Engineer: The target is a DUF4351 domain-containing protein from Cyanophyceae: MRFISPKTDFAFKKIFGSNRSQKILISFLNAIVYEGKNTIKSLEIIDPYNPGSTSTLKDTYLDVRAVLDNGSTVIIEMQVLNVEAFEKRVIYNIAKAYANQLDMGEKYTTLRPFIALTIADFFLFKNSAQMINRFRLKEEKQLFNYRDELTLIFLELPKFNKELSELETLSDKWIYFLKAAPSLDIIPESLAAVPEIGEALNIASRANLSNKELEELHKQEVFIGDRKGEINFAKVEQSLKLVSLLMRQKFGAVPPEVQAKIEQLSLEQLDRLVETILTFTTLDDLEQWLDN

The starting minibinder is: GPRKVSEEEFEEMMKKLKELFEEFKKTGSEEAFEKLYEEFREFFKLLGQNPNMQEWLRKYKEEHPELESLFLFMPLMYWLLSIFEGNFSSQ

Predicted complex (target, then binder):
Amino acid sequence: MRFISPKTDFAFKKIFGSNRSQKILISFLNAIVYEGKNTIKSLEIIDPYNPGSTSTLKDTYLDVRAVLDNGSTVIIEMQVLNVEAFEKRVIYNIAKAYANQLDMGEKYTTLRPFIALTIADFFLFKNSAQMINRFRLKEEKQLFNYRDELTLIFLELPKFNKELSELETLSDKWIYFLKAAPSLDIIPESLAAVPEIGEALNIASRANLSNKELEELHKQEVFIGDRKGEINFAKVEQSLKLVSLLMRQKFGAVPPEVQAKIEQLSLEQLDRLVETILTFTTLDDLEQWLDN
Amino acid sequence: GPRKVSEEEFEEMMKKLKELFEEFKKTGSEEAFEKLYEEFREFFKLLGQNPNMQEWLRKYKEEHPELESLFLFMPLMYWLLSIFEGNFSSQ
Repeated sequence: MRFISPKTDFAFKKIFGSNRSQKILISFLNAIVYEGKNTIKSLEIIDPYNPGSTSTLKDTYLDVRAVLDNGSTVIIEMQVLNVEAFEKRVIYNIAKAYANQLDMGEKYTTLRPFIALTIADFFLFKNSAQMINRFRLKEEKQLFNYRDELTLIFLELPKFNKELSELETLSDKWIYFLKAAPSLDIIPESLAAVPEIGEALNIASRANLSNKELEELHKQEVFIGDRKGEINFAKVEQSLKLVSLLMRQKFGAVPPEVQAKIEQLSLEQLDRLVETILTFTTLDDLEQWLDN
Repeated sequence: GPRKVSEEEFEEMMKKLKELFEEFKKTGSEEAFEKLYEEFREFFKLLGQNPNMQEWLRKYKEEHPELESLFLFMPLMYWLLSIFEGNFSSQ
């Protein structure tokens, strides 16, 4: 049985933010936010996904929102596209969610502690090897009065490289689920040992989606694919301009057949070419590199 | 080098932050946020370069309790900008 990817906004909300998701979300948040400790015992999912309702998917919040038994508000976002302004978009989403909390009451003394979890399918903090980066805003007198009013957590999926046989913690297993669910033909024993992951995989089973849900999933997959193609095209154009500048500086006029070969390179090949082009002494060096 | 800020300029910046914050709260739009983001970036840069602004901010907060939501929001913005754009006080 084939599983959908949990990395689209629709699929993520269906799996982690539906009426069936309370235990799933508790297990996930304990793993990611609380480092595997059994801290959360209960929660209330806000505006849960309901496939049998008259609500439209276009008009619903696609983030997962919950109020925890400790009183905290949690907002969880799954981010797949690394666009030019991704830092501002992440900041915007967090700021908007927080500002909405400020407007929900007439008195700010009822402000709830706030946790924003951003799951990114791209690198965000390139100067850090840490897959999970946790940031806490604390009151000025932090030495003896500890209060987590604002907590930001960033999970960077590309920094997770464990294979199935290397999964040890609940966190490992949930992150593996996020990355590898669509590649599973059977449920591995190491994942099945976590009942909540088994239920998440059951919800993610393609056979359990309605035609309307399959249509929404397809639309998001097409949109994501198109946007990744646009981003890749823009990066290829930028790399080609850089390579062309460097070639003109080193070799002067470049034969049209060489230029055509360079224009057929992938982004990865162009990046490698940029790294090596300064070591070339003749145009023949470039031509040999292109033919291998 | 560091730009000196007068108390009059500080008050103009606070008025602008107030206006931009209210527009962002009203619309929730990316366009409104972009304007607010850029104004906060400049404000925090200058705040780090001008010790007097820190004292003026403290006094302004005491004098304007009606702006509580802005002052709850401001530390979040400072923190988000510092996480993603590095040190605001070094420039």

Analyst: Every structure and outcome here comes from prediction rather than measurement.

Engineer: Does W79L reduce the binder's affinity for the target?

Analyst: No, predicted affinity increases. On binder helix 4, Trp79 spreads across the target's Phe135 to Leu137 and Leu150 to Leu152. Leucine keeps only Leu137 and Leu152, so a smaller hydrophobic group may fit more comfortably against these strands. This becomes the template.

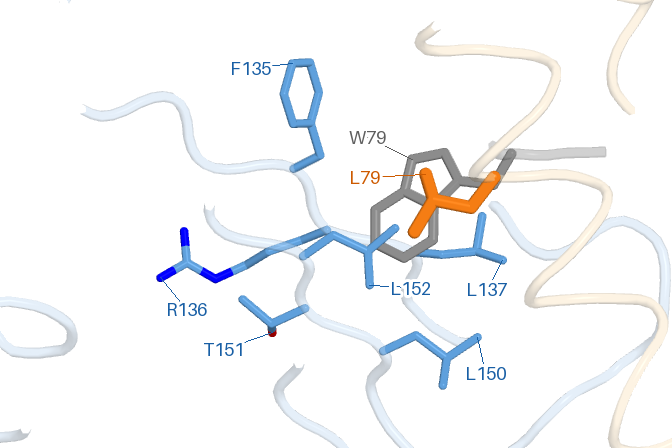
W79L near target Phe135, Leu137 and Leu152, with the old side chain gray, the new one orange and target residues blue. Dashes in these pictures mark polar contacts in a single prediction; the text counts only contacts that most of the models share.

Engineer: Would E34Q hurt how the binder sticks?

Analyst: No real effect is predicted. Glu34 on binder helix 2 forms a salt bridge with target Lys88, while neutral glutamine finds no lasting partner. That bridge seems dispensable. The template stays.

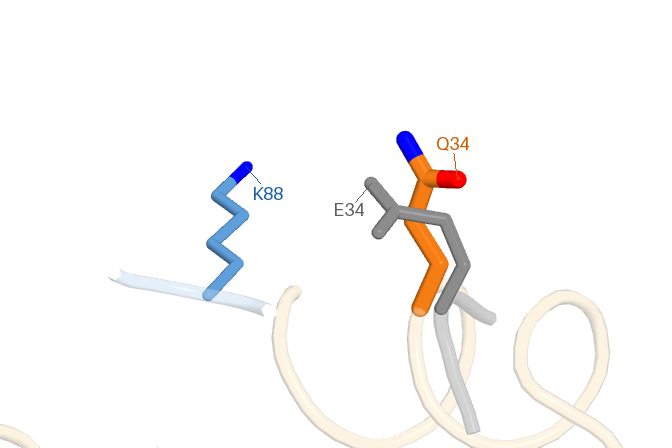
E34Q beside target Lys88.

Engineer: Do F24Y, P75A and L76T together improve recognition of the target?

Analyst: No, predicted recognition worsens sharply. In the template, binder Phe24 rests on target Tyr92, Ala95 and Lys96, Pro75 on Phe144 and Tyr146, and Leu76 on Ile94, Tyr98, Leu150 and Leu152. The variant cannot be placed reliably. Adding hydroxyls to largely nonpolar contacts may be costly, but this trial isolates no single mutation.

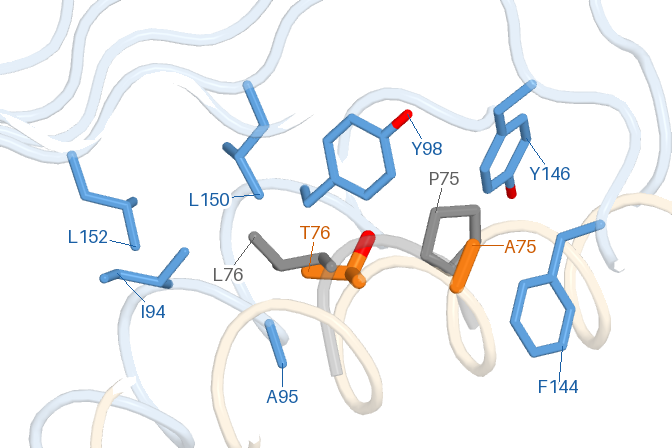
L76T and P75A near target Ile94, Tyr98, Phe144 and Tyr146.

Engineer: Judge the E34D variant: does binding drop?

Analyst: No, modelled binding holds steady. The shorter aspartate hardly reaches target Lys88, again suggesting that this salt bridge matters little. The template keeps Glu34.

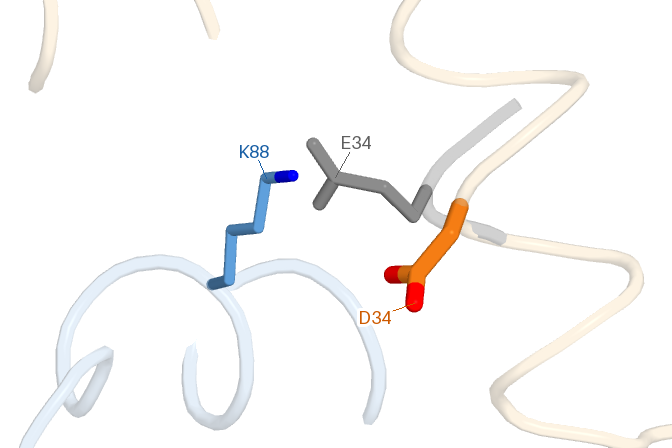
E34D beside target Lys88.

Engineer: Hypothetically, would F73L, I83L and F84L make binding worse or better?

Analyst: Worse, by prediction. All lie on binder helix 4. Position 73 trades target Ala95, Ala99 and Leu102 for Tyr98, and position 83 trades Phe125 for Phe154. Binder Phe84 nestles among target Ile91, Leu124, Phe125 and Phe154, whereas Leu84 meets charged Glu87 and Lys88. Leaving that hydrophobic pocket plausibly contributes, though the effects cannot be separated.

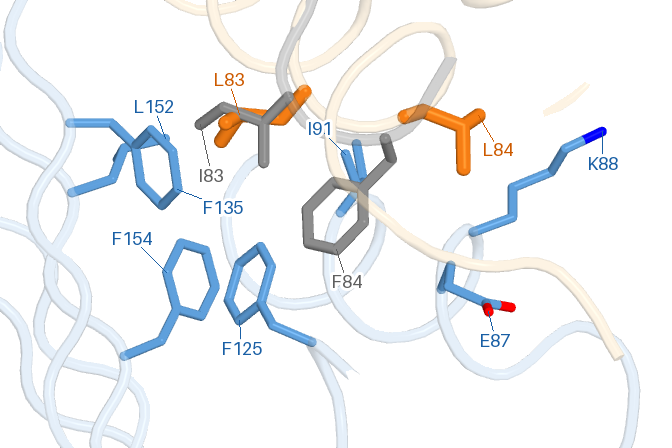
F84L and I83L near target Glu87, Ile91, Phe125 and Phe154.

Engineer: Does F33E reduce affinity?

Analyst: Yes, predicted affinity falls steeply. Phe33 on binder helix 2 covers target Ile91, Tyr92 and Ala95. With glutamate, no dependable bound arrangement emerges, probably because a charge is poorly suited to burial against this nonpolar helix face.

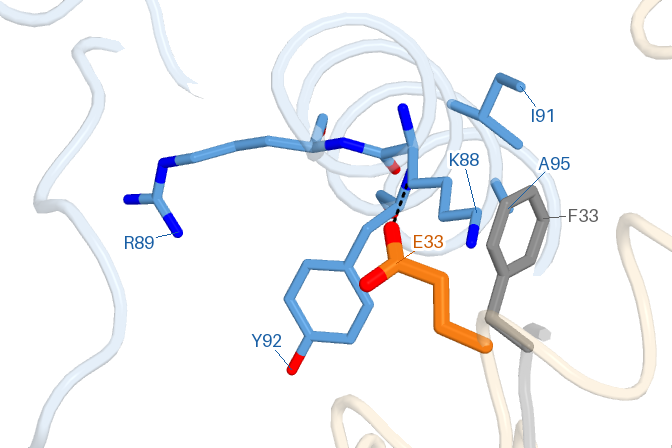
F33E near target Ile91, Tyr92 and Ala95.

Engineer: Would L72E hurt the binder's hold on the target?

Analyst: No, little change is expected. On binder helix 4, glutamate preserves leucine's backbone hydrogen bond to target Tyr98 and its contact with Leu102. It also reaches target Leu111 and forms a salt bridge with Arg147, gains perhaps offset by the cost of shedding water. The template stays.

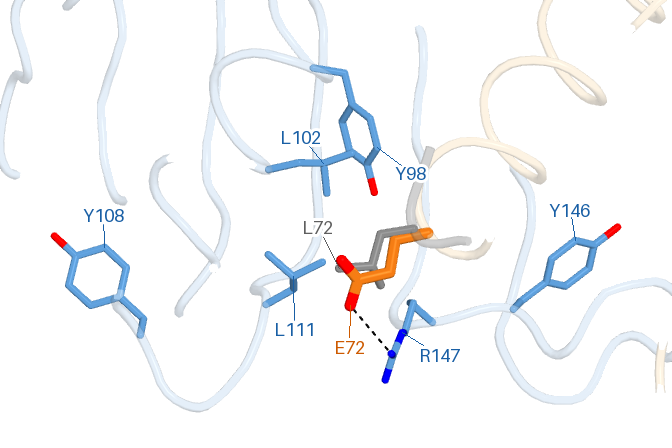
L72E near target Tyr98, Leu102, Leu111 and Arg147.

Engineer: Does S69K confer improved recognition?

Analyst: Yes, predicted recognition improves. Like serine, lysine on binder helix 4 touches target Leu102, but its long, positive side chain also pairs with target Asp103, which may explain the gain. S69K joins W79L in the template.

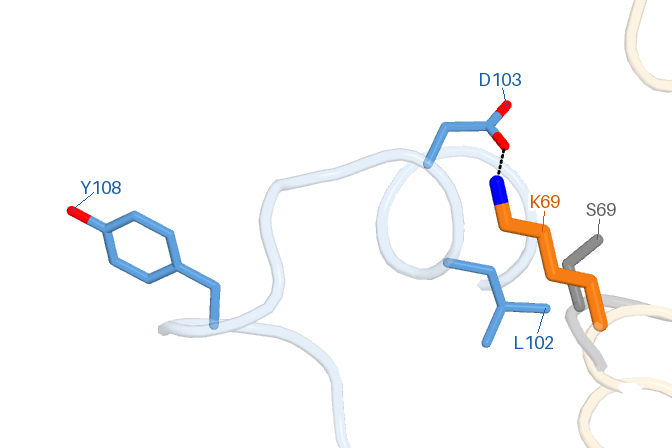
S69K near target Leu102, Asp103 and Tyr108.

Engineer: Judge G48A: does binding drop?

Analyst: No, computed binding holds steady. Neither glycine nor alanine at this spot on binder helix 2 makes sustained contact with the target. The mutation is not kept.

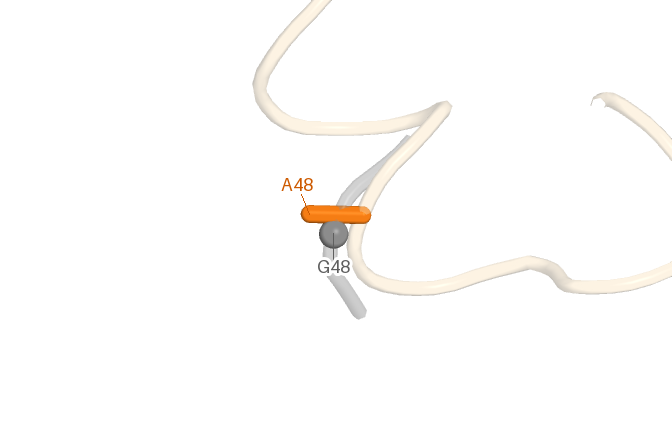
G48A, with no target residue close enough to draw.

Engineer: Would K61Q, L72A and P75A make binding worse or better?

Analyst: Better, the predictions say. Lys61 on binder helix 3 only grazes target Phe144 and Asn145, while glutamine lies against Phe144 and hydrogen-bonds to the backbone of Leu143 and Asn145. Binder Ala72 gives up the backbone bond to target Tyr98 and the Leu102 contact, resting instead against Tyr98 and Tyr146. Binder Ala75 keeps proline's partners, Phe144 and Tyr146.

The new hydrogen bonds may help, as may removing a proline from a helix, but the credit belongs to the set. All three enter the template, although binder Lys69 loses its salt bridge.

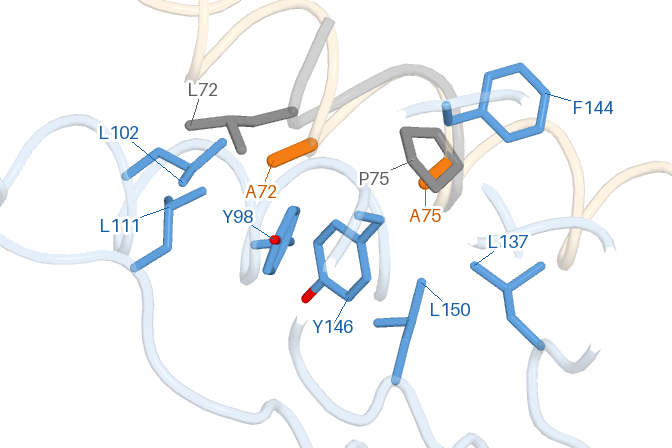
L72A and P75A near target Tyr98, Leu102, Phe144 and Tyr146.

Engineer: Does F73Y reduce affinity?

Analyst: Yes, predicted affinity decreases greatly. Tyrosine keeps the contacts of binder Phe73 with target Ala95 and Ala99, adds Tyr98, and hydrogen-bonds to the Ala95 backbone. However, binder Tyr37 and Glu38 lose target Lys88, and binder Phe44 loses Phe144. Making room for the hydroxyl may unsettle helix 2.

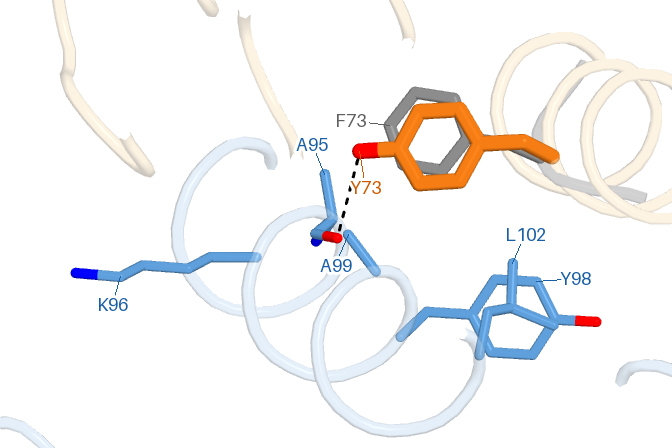
F73Y near target Ala95, Tyr98 and Ala99.

Engineer: Would L76S hurt how the binder sticks?

Analyst: Yes, it is predicted to hurt badly. Binder Leu76 sits among target Ile94, Tyr98, Leu150 and Leu152, between helix and strand. Small, polar serine loses Ile94 and Leu152, probably leaving a hydrophobic pocket underfilled. That also fits the earlier trial containing L76T.

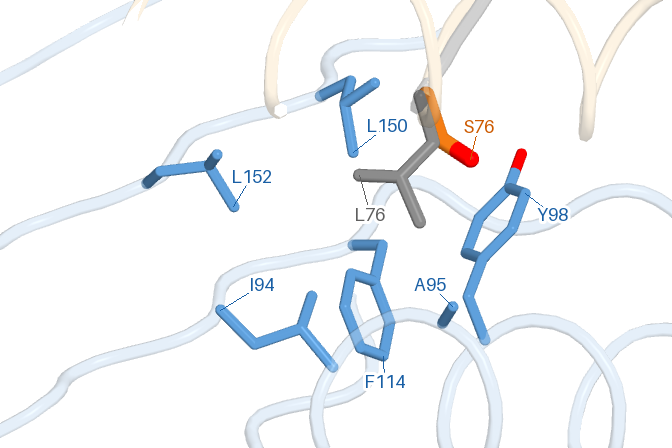
L76S near target Ile94, Tyr98, Leu150 and Leu152.

Engineer: Do G28D, A75F and L79M improve recognition?

Analyst: No, modelled recognition worsens. In a binder loop, Asp28 exchanges glycine's backbone hydrogen bond to target Tyr92 for a salt bridge with Lys96. Binder Phe75 adds target Leu137 and Leu150, and Met79 also adds Leu150. Meanwhile, binder Phe24 loses target Ala95, and Gln61 loses Leu143 and Phe144. The added bulk or altered loop may disturb the wider fit.

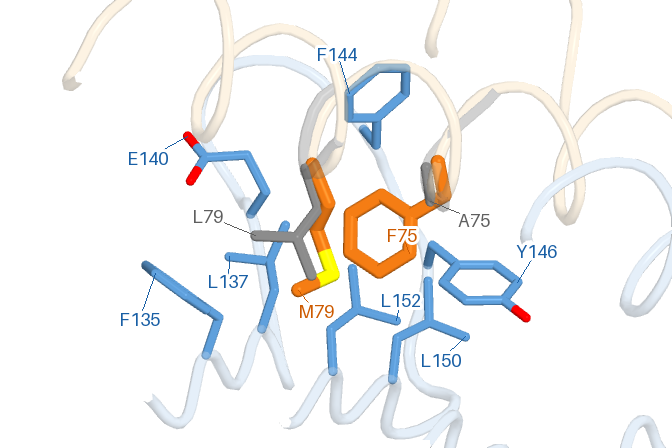
L79M and A75F near target Leu137, Phe144 and Leu150.

Engineer: Judge the variant with E30M, Y37R and Q54R: does binding drop?

Analyst: No, it is predicted to hold steady. On binder helix 2, Met30 keeps target Tyr92 but loses the salt bridge to Arg89, while Arg37 gives up tyrosine's packing against Lys88 and Ile91 and brings a like charge near Lys88. Position 54 on helix 3 still touches target Leu143. Binder Glu34 and Glu38 lose their bridges too, so this charged patch seems forgiving. The template stays.

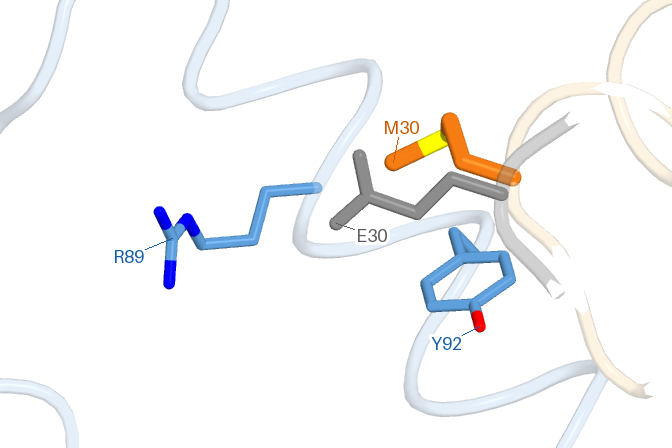
E30M beside target Arg89 and Tyr92.

Engineer: Would F24Y, Y37F and L57V make binding worse or better?

Analyst: Worse, as modelled. On binder helix 1, Tyr24 loses target Tyr92 and only brushes Ala95, Lys96 and Ala99, where phenylalanine sits closely. Binder Phe37 keeps target Ile91 but loses Lys88, and the shorter Val57 on helix 3 keeps Phe144 but loses Leu143. Both trials containing F24Y fare poorly, making it a suspect, though neither isolates it.

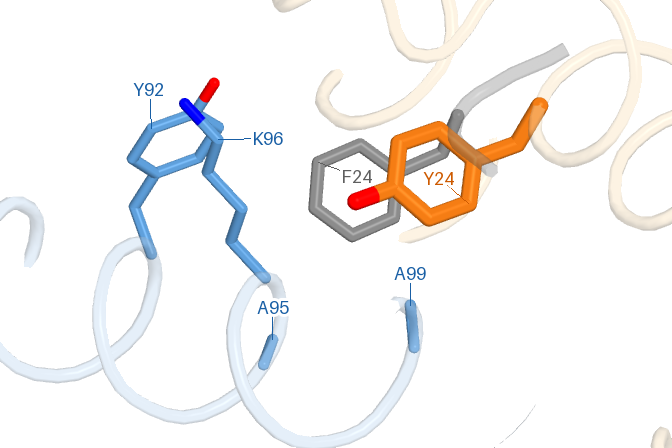
F24Y near target Tyr92, Ala95, Lys96 and Ala99.

Engineer: Do E30L, L47K and L79Y reduce affinity?

Analyst: Yes, predicted affinity decreases. Binder Leu30 loses the bridge to target Arg89, and Lys47 on helix 2 keeps target Leu143 but loses Phe144. Binder Tyr79 retains only target Leu137, giving up Phe135, Arg136 and Leu152. An aromatic ring may fit poorly here, as suspected for tryptophan, but the other mutations could also be responsible.

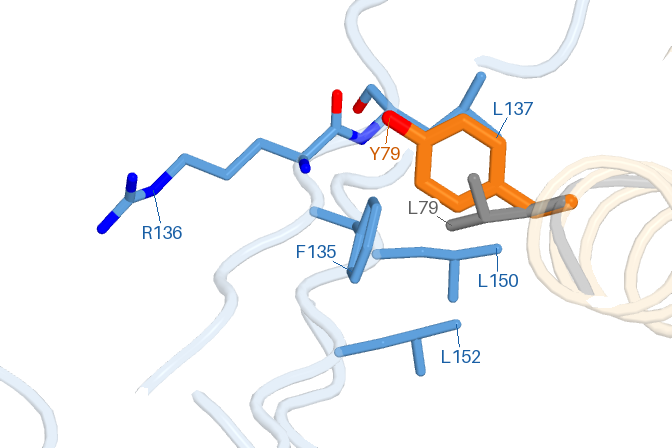
L79Y near target Phe135, Arg136, Leu137 and Leu152.

Engineer: Which design is best overall?

Analyst: The template carrying W79L, S69K, K61Q, L72A and P75A, predicted to bind far better than the start: GPRKVSEEEFEEMMKKLKELFEEFKKTGSEEAFEKLYEEFREFFKLLGQNPNMQEWLRKYQEEHPELEKLFAFMALMYLLLSIFEGNFSSQ

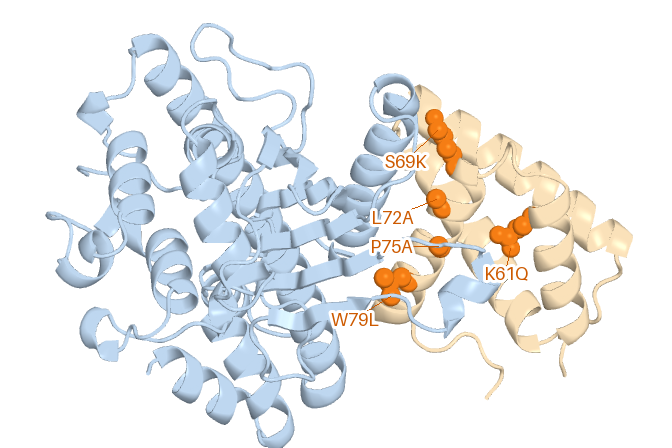
The final complex, with the target pale blue, the binder pale orange and side chains that differ from the start as orange spheres.

Engineer: What does this target want from a binder?

Analyst: The predictions favor well-fitted hydrophobic side chains: binder Phe33 and Phe73 against the target helix around Ala95, Leu76 between helix and strand, and leucine over tryptophan at 79. Lysine is preferred to serine at 69. Less directly, combined mutations support binder Phe24 and Phe84, alanines at 72 and 75, and Gln61 bonding to the target backbone around Phe144.

They disfavor a negative charge at binder position 33, an added hydroxyl at 73 and a small polar residue at 76. Salt bridges to target Lys88 and Arg89 appear optional, and extra contacts seem a poor trade when they disturb the surrounding packing.